# Side-chain swaps in a minibinder against a Persicobacter SCP domain-containing protein

The target is an SCP domain-containing protein from Persicobacter.

Target sequence: MTKIYFSILLFLLPFYSVRQKNEMKSYLEIVNAYRASKDLAPLKWDNYMYSFAQKRAEALQYEYSTAHFSKDWKINIQRQDDIRLNPIDVWMESPEYKKNLNSPYLVSSCIAKYEVEGTTYYVQLFR

Starting binder sequence: MSRLSKIYGITTPEGAFDALKDGFSPEQQKQARIDVNDLFFAASTASVFARAGRDEKAREAAQSAIDVLASFLERVDR

This is the structural model for those sequences.
């Protein structure tokens, strides 16, 4: 009984991971629609940065900060309890984060989220 | 040889690149700058987990930094 439940859960884990990534890709499509309205090239989805973004999103629960030593990667972060909020709308209201969304110099991006105890943390990386 | 000894004591991505650049071609220097950038991003994440007492998560995040460094060394050493 317990071994069967555990095996079923392990089978489902890759499926849930793909669903979350696809949801985050749809958020990047929202960013790219905005960029198209400003005659900017779309940002390409970046699988390499995605794993870094996932780990950073989980880490935000312990230290909510954009501080990092990377000069080449740009970062937007969001912490929210309201599941109705779209993080793209929030970032559009921040001059600092909006600069990353509007940059003509960035080429690719990814978005990750981490949910814990009713709070959602988002990380968007750009390069 | 001396390229590896120059890595010790490095605390910033710029310092790491400066220490390595003398032995590299222009293309190797470009790739090394990318690798150093990614290394420090991963290490920053691992440091947050370590400060929070999440040792297994810190090790997982640090593995990303180790993987970047291993790939860099493979390219340098052929």
């Amino acid at each position: 009984m317990t071994k069967i439940y555990f095996s079923i859960l392990l089978f489902l884990l890759p499926f849930y991971s793909v669903r979350q990534k696809n949801e985050m890709k749809s958020y990047l499509e929202i960013v790219n629609a905005y960029r198209a309205s400003k005659d900017l090239a779309p940002l390409k989805w970046d699988n390499y940065m995605y794993s870094f973004a996932q780990k950073r999103a989980e880490a935000l629960q312990y230290e909510y900060s954009t501080a990092h030593f990377s000069k080449d990667w740009k970062i937007n972060i969001q912490r929210q309890d309201d599941i109705r909020l779209n993080p793209i709308d929030v970032w559009m209201e921040s001059p600092e984060y909006k600069k990353n969304l509007n940059s003509p110099y960035l080429v690719s991006s990814c978005i990750a989220k981490y949910e814990v105890e009713g709070t959602t943390y988002y990380v968007q990386l750009f390069r | 040889m001396s390229r590896l000894s120059k890595i010790y004591g490095i605390t910033t991505p710029e310092g790491a690149f400066d220490a390595l650049k003398d032995g590299f071609s222009p293309e190797q220097q470009k790739q090394a700058r990318i690798d150093v950038n990614d290394l420090f991003f991963a290490a920053s994440t691992a440091s947050v987990f370590a400060r929070a007492g999440r040792d297994e998560k810190a090790r997982e995040a640090a593995q990303s930094a180790i993987d970047v460094l291993a790939s860099f060394l493979e390219r340098v050493d052929r």

All structures and binding changes described here are computational predictions, not experimental observations.

## Phenylalanine 49 to tyrosine

Swapping the binder's phenylalanine 49 to tyrosine is predicted to weaken binding greatly. In the starting design, this third-helix residue rests against target Glu58, Ala59 and Tyr62, whereas the variant cannot be placed reliably. The added hydroxyl may crowd a snug site or be costly to bury. The starting design remains the current lead.

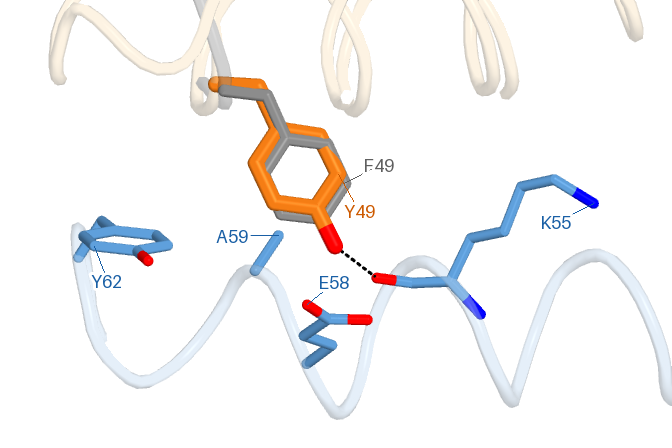
Phenylalanine 49 (gray) to tyrosine (orange), with target Lys55, Glu58, Ala59 and Tyr62 in blue. The close-ups each come from a single predicted structure, whose polar contacts are dashed; the description keeps to bonds found in a majority of the models.

## Asparagine 37 to threonine, aspartate 38 to arginine

Changing asparagine 37 to threonine and aspartate 38 to arginine is computed to be highly unfavorable. On the current lead's third helix, Asn37 hydrogen-bonds to target Ser70 and the backbone of Lys71 and Asp72, while Asp38 bonds to target Tyr48. The variant's position is uncertain, and neither swap can be blamed alone.

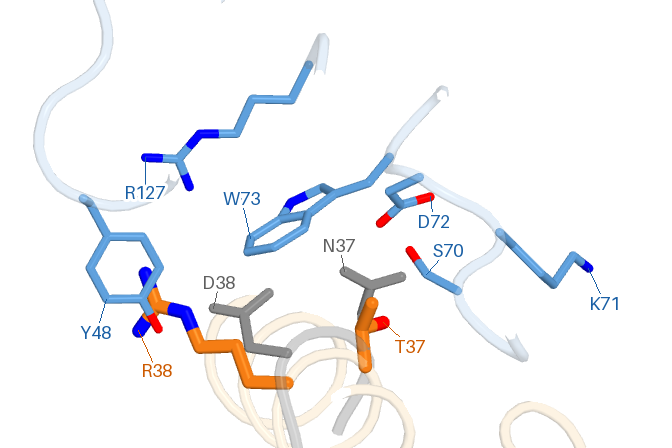
Asparagine 37 to threonine and aspartate 38 to arginine, overlaid on the earlier pose near target Tyr48, Ser70 and Trp73.

## Glutamate 14 to arginine, alanine 52 to glycine

Together, glutamate 14 to arginine and alanine 52 to glycine are predicted to weaken binding sharply. Binder Glu14, in the second helix, forms a salt bridge with target Lys71, and binder Ala52 touches target Tyr62. No dependable complex emerges. Arginine could repel the lysine, while glycine removes a methyl group and may loosen the third helix.

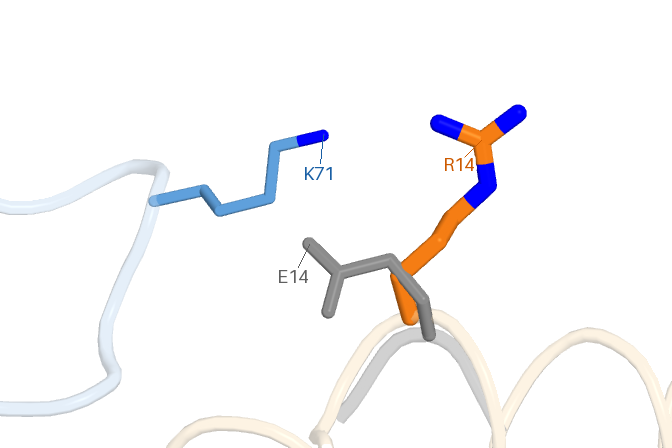
Glutamate 14 to arginine, overlaid on the earlier pose beside target Lys71.

## Asparagine 37 to tryptophan

The swap of asparagine 37 to tryptophan is computed to be unfavorable. The binder's small amide hydrogen-bonds to the target loop from Ser70 to Asp72. A bulky indole probably cannot reproduce that arrangement, although the variant's placement is too uncertain to confirm this.

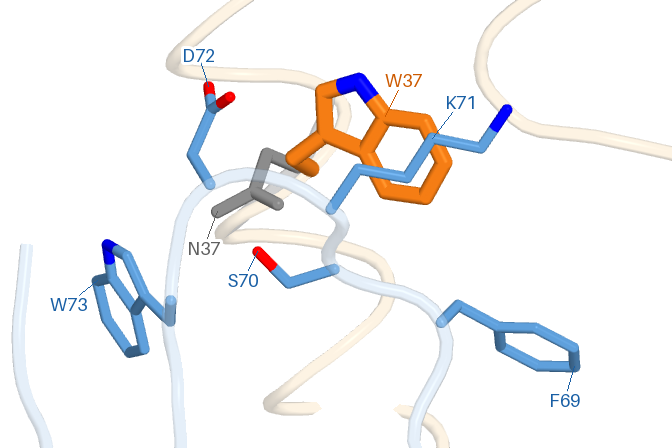
Asparagine 37 to tryptophan, beside target residues Phe69 through Trp73.

## Valine 48 to arginine

Much weaker binding is predicted when valine 48 changes to arginine. On the binder's third helix, Val48 fits against target Ala59 and Glu63. Arginine might in principle pair with that glutamate, but the variant finds no convincing fit, suggesting that the site prefers a compact side chain.

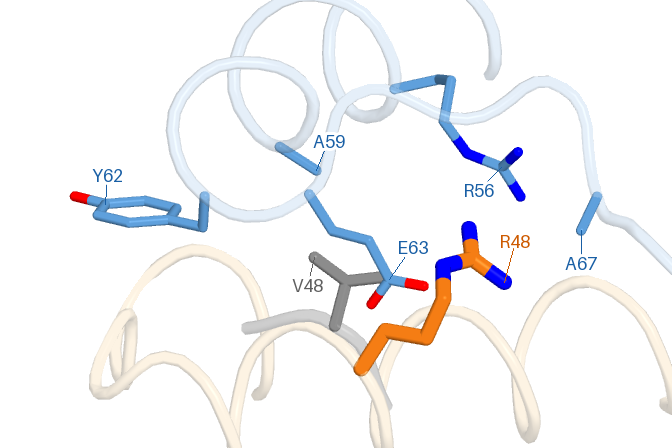
Valine 48 to arginine, superimposed on the earlier pose near target Ala59, Tyr62 and Glu63.

## Phenylalanine 24 to leucine, aspartate 55 to proline

Changing phenylalanine 24 to leucine and aspartate 55 to proline is predicted to strengthen binding. Binder position 24 lies in a loop and position 55 begins the fourth helix, and neither touches the target consistently before or after. Elsewhere, binder Ser44 gains contact with target Phe69. Proline often suits the start of a helix, but the contacts do not clearly explain the gain or separate the swaps. This variant becomes the current lead, carrying both forward.

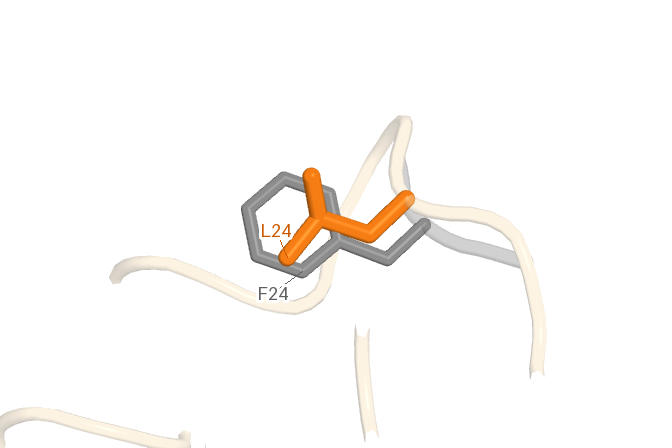
Phenylalanine 24 to leucine, with no target residue near enough to draw.

## Glutamate 14 to arginine, phenylalanine 49 to leucine

Pairing glutamate 14 to arginine with phenylalanine 49 to leucine is computed to be strongly unfavorable. Binder Arg14 makes no lasting contact, so the salt bridge to target Lys71 disappears. The smaller Leu49 still reaches target Ala59 and Tyr62 but loses Glu58. Either loss could contribute.

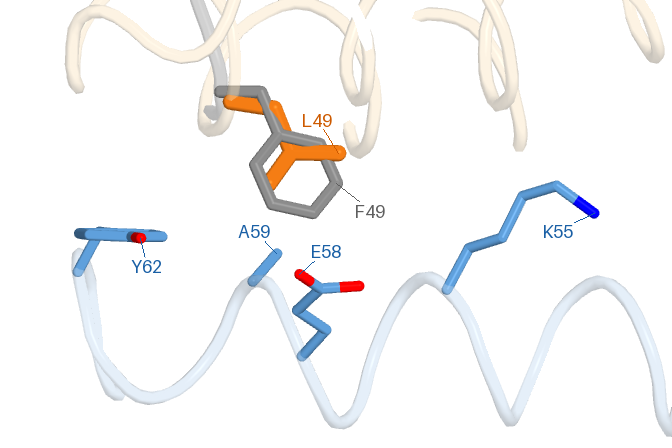
Phenylalanine 49 to leucine, facing target Lys55, Glu58, Ala59 and Tyr62.

## Phenylalanine 41 to tyrosine

Swapping phenylalanine 41 to tyrosine is predicted to weaken binding substantially. From the binder's third helix, either ring nestles among target Phe52, Arg56, His68, Ser70, Trp73 and Leu125, though binder Ser44 now loses target Phe69. Such similar contacts explain little; burying a hydroxyl in this largely hydrophobic pocket may be the cost.

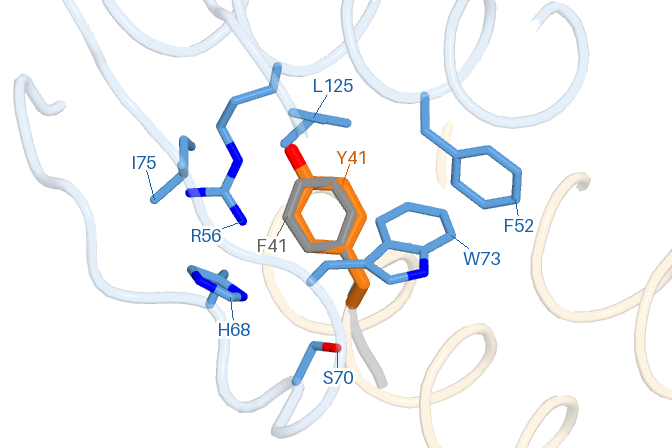
Phenylalanine 41 to tyrosine, among target Phe52, Arg56, Trp73 and Leu125.

## Valine 48 to histidine

The change from valine 48 to histidine is computed to be very unfavorable. Valine's fit against target Ala59 and Glu63 gives way to a poorly defined complex. Like arginine, histidine is larger and more polar than valine, and either property could be the obstacle.

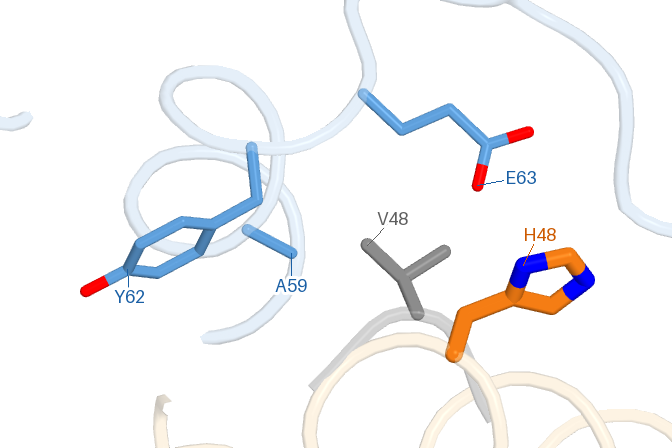
Valine 48 to histidine, overlaid on the earlier pose beside target Ala59, Tyr62 and Glu63.

## Phenylalanine 41 to glutamine, alanine 52 to arginine

With phenylalanine 41 to glutamine and alanine 52 to arginine, predicted binding weakens greatly. No reliable arrangement is found. Glutamine would take the aromatic ring out of the pocket around target Phe52, while arginine might crowd target Tyr62, where alanine fits. Their effects cannot be separated.

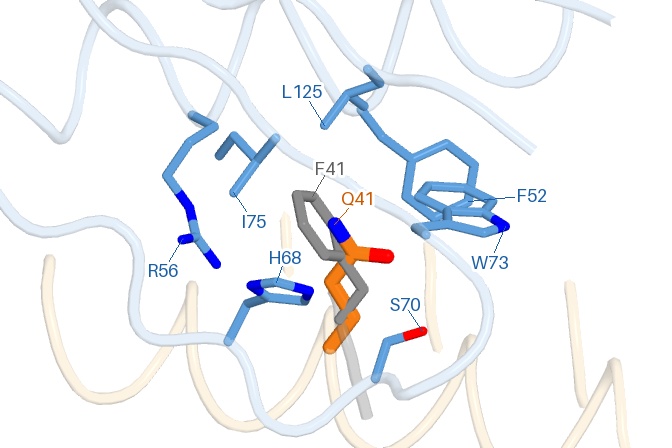
Phenylalanine 41 to glutamine, superimposed on the earlier pose among target Phe52, Trp73 and Leu125.

## Phenylalanine 41 to glutamine, serine 44 to alanine

Combining phenylalanine 41 to glutamine with serine 44 to alanine is computed to be highly unfavorable. Binder Ser44 hydrogen-bonds to target Arg56 and lies against His68 and Phe69. The variant, whose placement is unresolved, gives up both that hydroxyl and the pocket-filling ring, so the serine's own importance remains unknown.

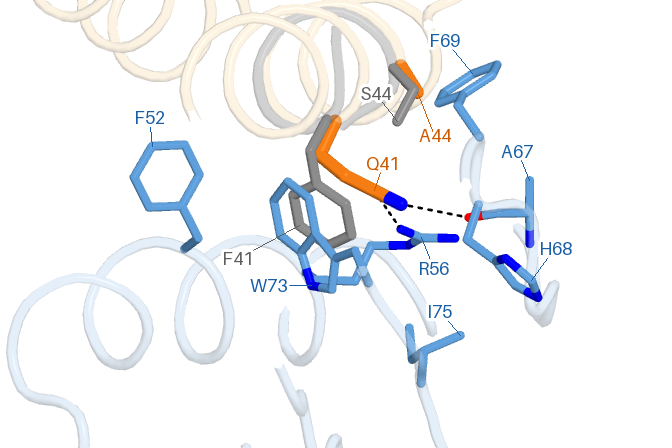
Phenylalanine 41 to glutamine and serine 44 to alanine, near target Phe52, Arg56 and Phe69.

## Aspartate 38 to asparagine

Changing aspartate 38 to asparagine is predicted to weaken binding markedly. Both binder side chains lie against target Tyr48 and Trp73 and hydrogen-bond to them. The swap removes a charge while preserving shape and polarity, and the unchanged contacts do not explain the loss.

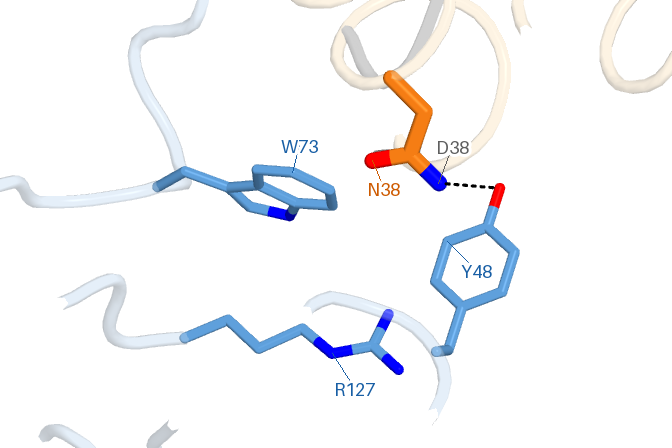
Aspartate 38 to asparagine, beside target Tyr48, Trp73 and Arg127.

## Alanine 42 to serine

For alanine 42 to serine, the computed effect is strongly unfavorable. The alanine's methyl group, on the binder's third helix, sits against target Phe52, and the variant has no well-defined position. A hydroxyl facing that ring may shed water without gaining a good hydrogen-bond partner.

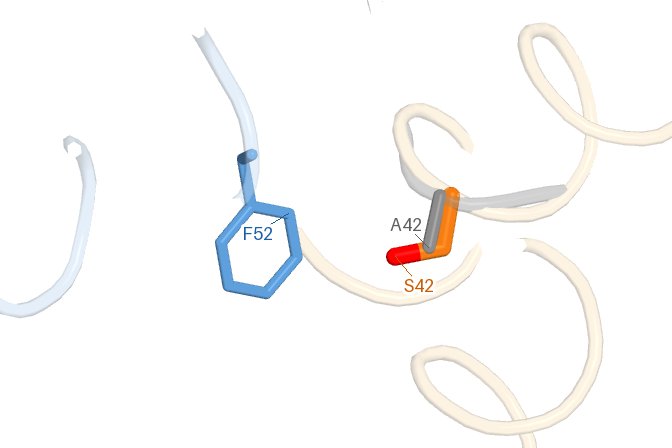
Alanine 42 to serine, next to target Phe52.

## Proline 13 to leucine, alanine 61 to isoleucine

The swaps proline 13 to leucine and alanine 61 to isoleucine are predicted to weaken binding severely. Binder Pro13, in the second helix, rests on target Phe69, while Ala61, in the fourth, only grazes target Lys55. Added bulk at either site could disturb the fit, but the resulting complex is too uncertain to tell.

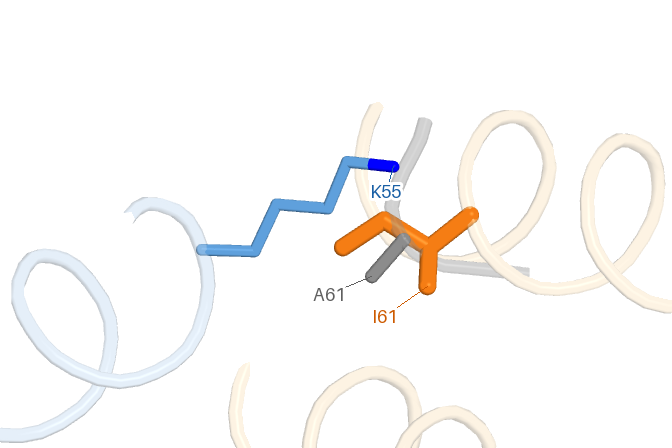
Alanine 61 to isoleucine, near target Lys55.

## Phenylalanine 41 to glutamate, alanine 42 to arginine

Changing phenylalanine 41 to glutamate and alanine 42 to arginine is computed to be very unfavorable. Both original binder residues press against target Phe52, and the variant cannot be positioned with confidence. Charged groups are probably ill suited to covering this nonpolar surface.

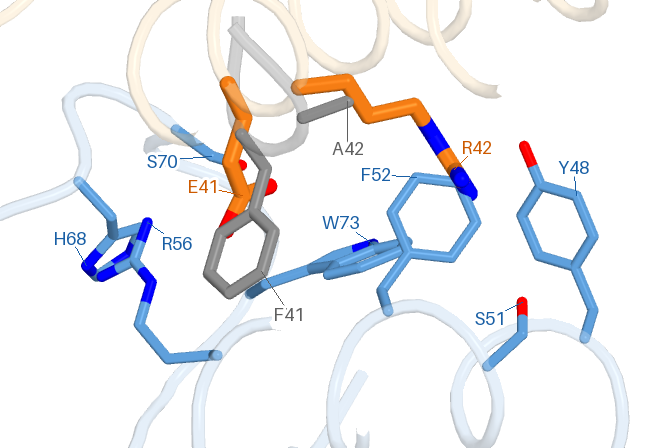
Phenylalanine 41 to glutamate and alanine 42 to arginine, overlaid on the earlier pose near target Phe52, Arg56 and Trp73.

## Phenylalanine 49 to tryptophan, valine 68 to isoleucine

Far weaker binding is predicted for phenylalanine 49 to tryptophan with valine 68 to isoleucine. Binder Phe49 covers target Glu58, Ala59 and Tyr62, whereas Val68, in the fourth helix, merely brushes target Tyr48 and Phe52. Both replacements are larger and may crowd their surroundings, though no trustworthy structure shows this.

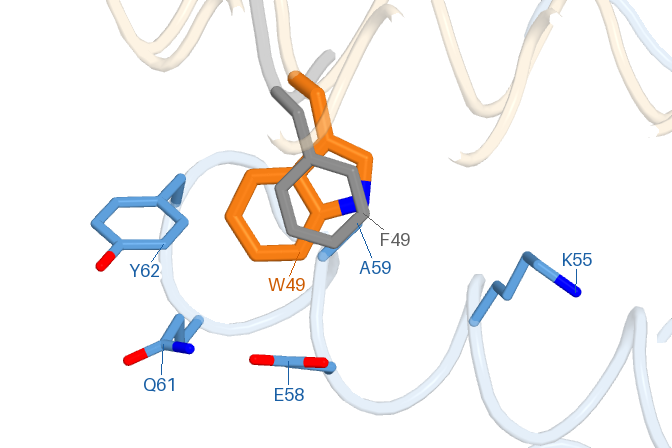
Phenylalanine 49 to tryptophan, facing target Glu58, Ala59 and Tyr62.

## Aspartate 38 to isoleucine

Swapping aspartate 38 to isoleucine is predicted to strengthen binding greatly. The binder trades this position's hydrogen bonds to target Tyr48 and Trp73 for nonpolar contact with target Tyr48, Met49 and Phe52. This patch appears to reward hydrophobic cover, which aspartate, asparagine and arginine supply poorly.

The effects spread along the interface. Binder Arg33 gains a salt bridge to target Asp72, and binder Ile34 meets target Tyr48. Binder Glu14 exchanges its salt bridge with target Lys71 for a hydrogen bond to that residue's backbone, binder Asn37 loses its bond to the same backbone, and binder Phe41 leaves target His68. The variant becomes the current lead.

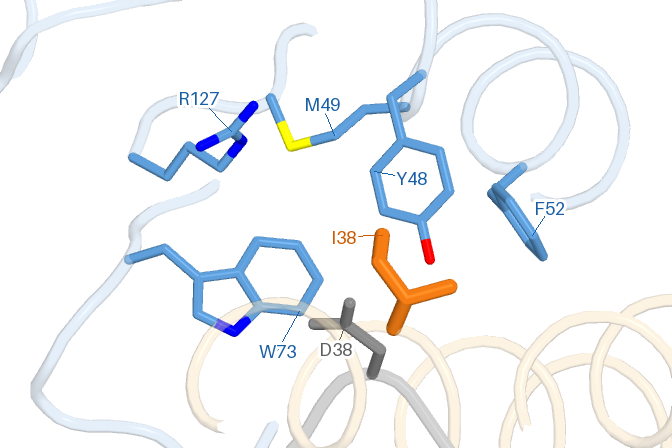
Aspartate 38 to isoleucine, among target Tyr48, Met49, Phe52 and Trp73.

## Glutamine 31 to valine

The swap of glutamine 31 to valine is computed to be highly unfavorable. Binder Gln31, in the third helix, only skims target Tyr48, and valine makes no persistent contact. So small a difference does not explain the outcome, though valine's lower helix propensity might contribute.

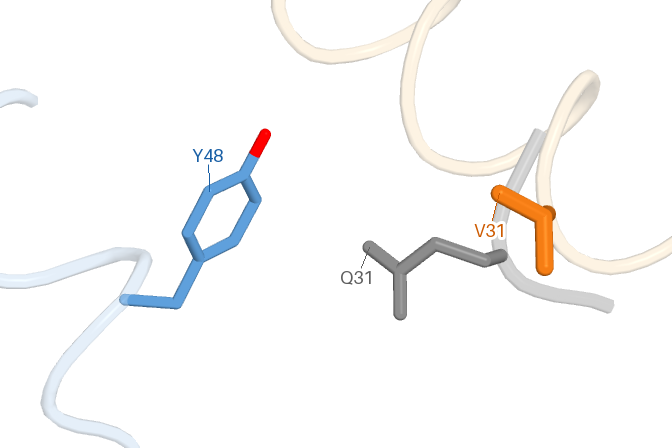
Glutamine 31 to valine, near target Tyr48.

## Phenylalanine 41 to isoleucine, lysine 57 to phenylalanine

Together, phenylalanine 41 to isoleucine and lysine 57 to phenylalanine are predicted to weaken binding sharply. In the current lead, Phe41 contacts target Phe52, Arg56, Ile75 and Leu125; isoleucine meets target Phe69 and Trp73 instead. On the binder's fourth helix, Phe57 gives up lysine's salt bridge to target Glu58 and scarcely reaches Glu58 or Tyr62. Either loss could outweigh the new contact between binder Glu14 and target Ser70.

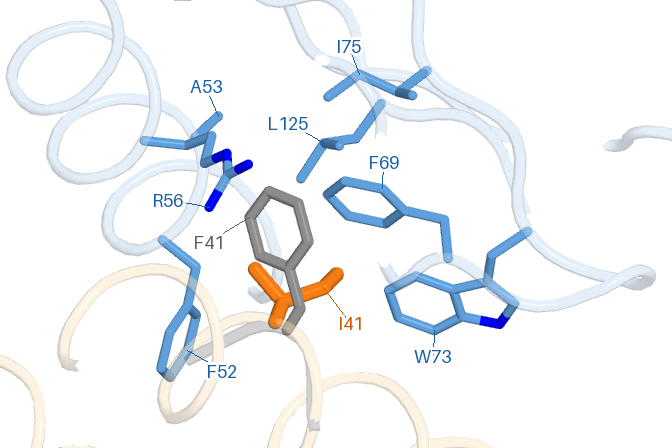
Phenylalanine 41 to isoleucine, among target Phe52, Arg56, Phe69 and Trp73.

## The best design and what the predictions favor

The best design combines phenylalanine 24 to leucine, aspartate 38 to isoleucine and aspartate 55 to proline, and is predicted to bind far more strongly than the start.

Final binder sequence: MSRLSKIYGITTPEGAFDALKDGLSPEQQKQARIDVNILFFAASTASVFARAGRPEKAREAAQSAIDVLASFLERVDR

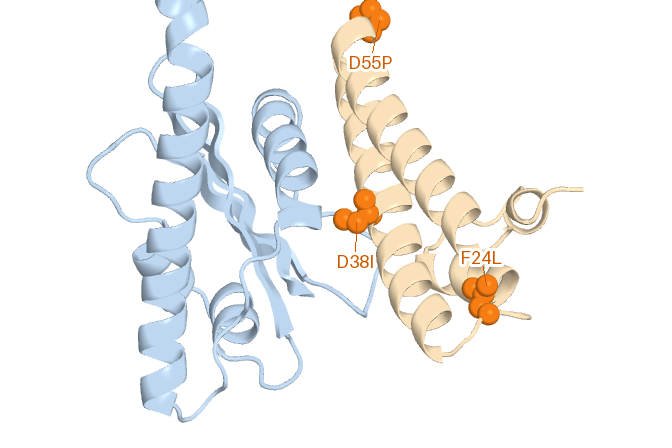
The final complex, with the target pale blue, the binder pale orange and side chains differing from the start as orange spheres.

The predictions favor a hydrophobic face on the binder's third helix. Ile38 covers target Tyr48, Met49 and Phe52; Phe41 reaches target Phe52, Arg56, Ile75 and Leu125; and the small Ala42 adjoins target Phe52. Farther along, a compact Val48 and an aromatic Phe49 suit the surface around target Ala59.

Polar contacts border this face, although most are not tested singly. Binder Asn37 hydrogen-bonds to target Ser70, and binder Ser44 and Thr45 to target Arg56. Binder Arg33, Arg51, Lys57 and Glu60 pair with target Asp72, Glu63, Glu58 and Lys55, respectively. The binder's Leu24 and Pro55 are supported only as a pair.

The predictions disfavor added hydroxyls at binder positions 41, 42 and 49, larger polar residues at 48, tryptophan at 37, asparagine at 38 and valine at 31. Chemical similarity is therefore a poor guide: several conservative swaps are computed to be costly, while the largest predicted gain comes from replacing a hydrogen-bonding charged residue with a hydrophobic one that matches the target surface.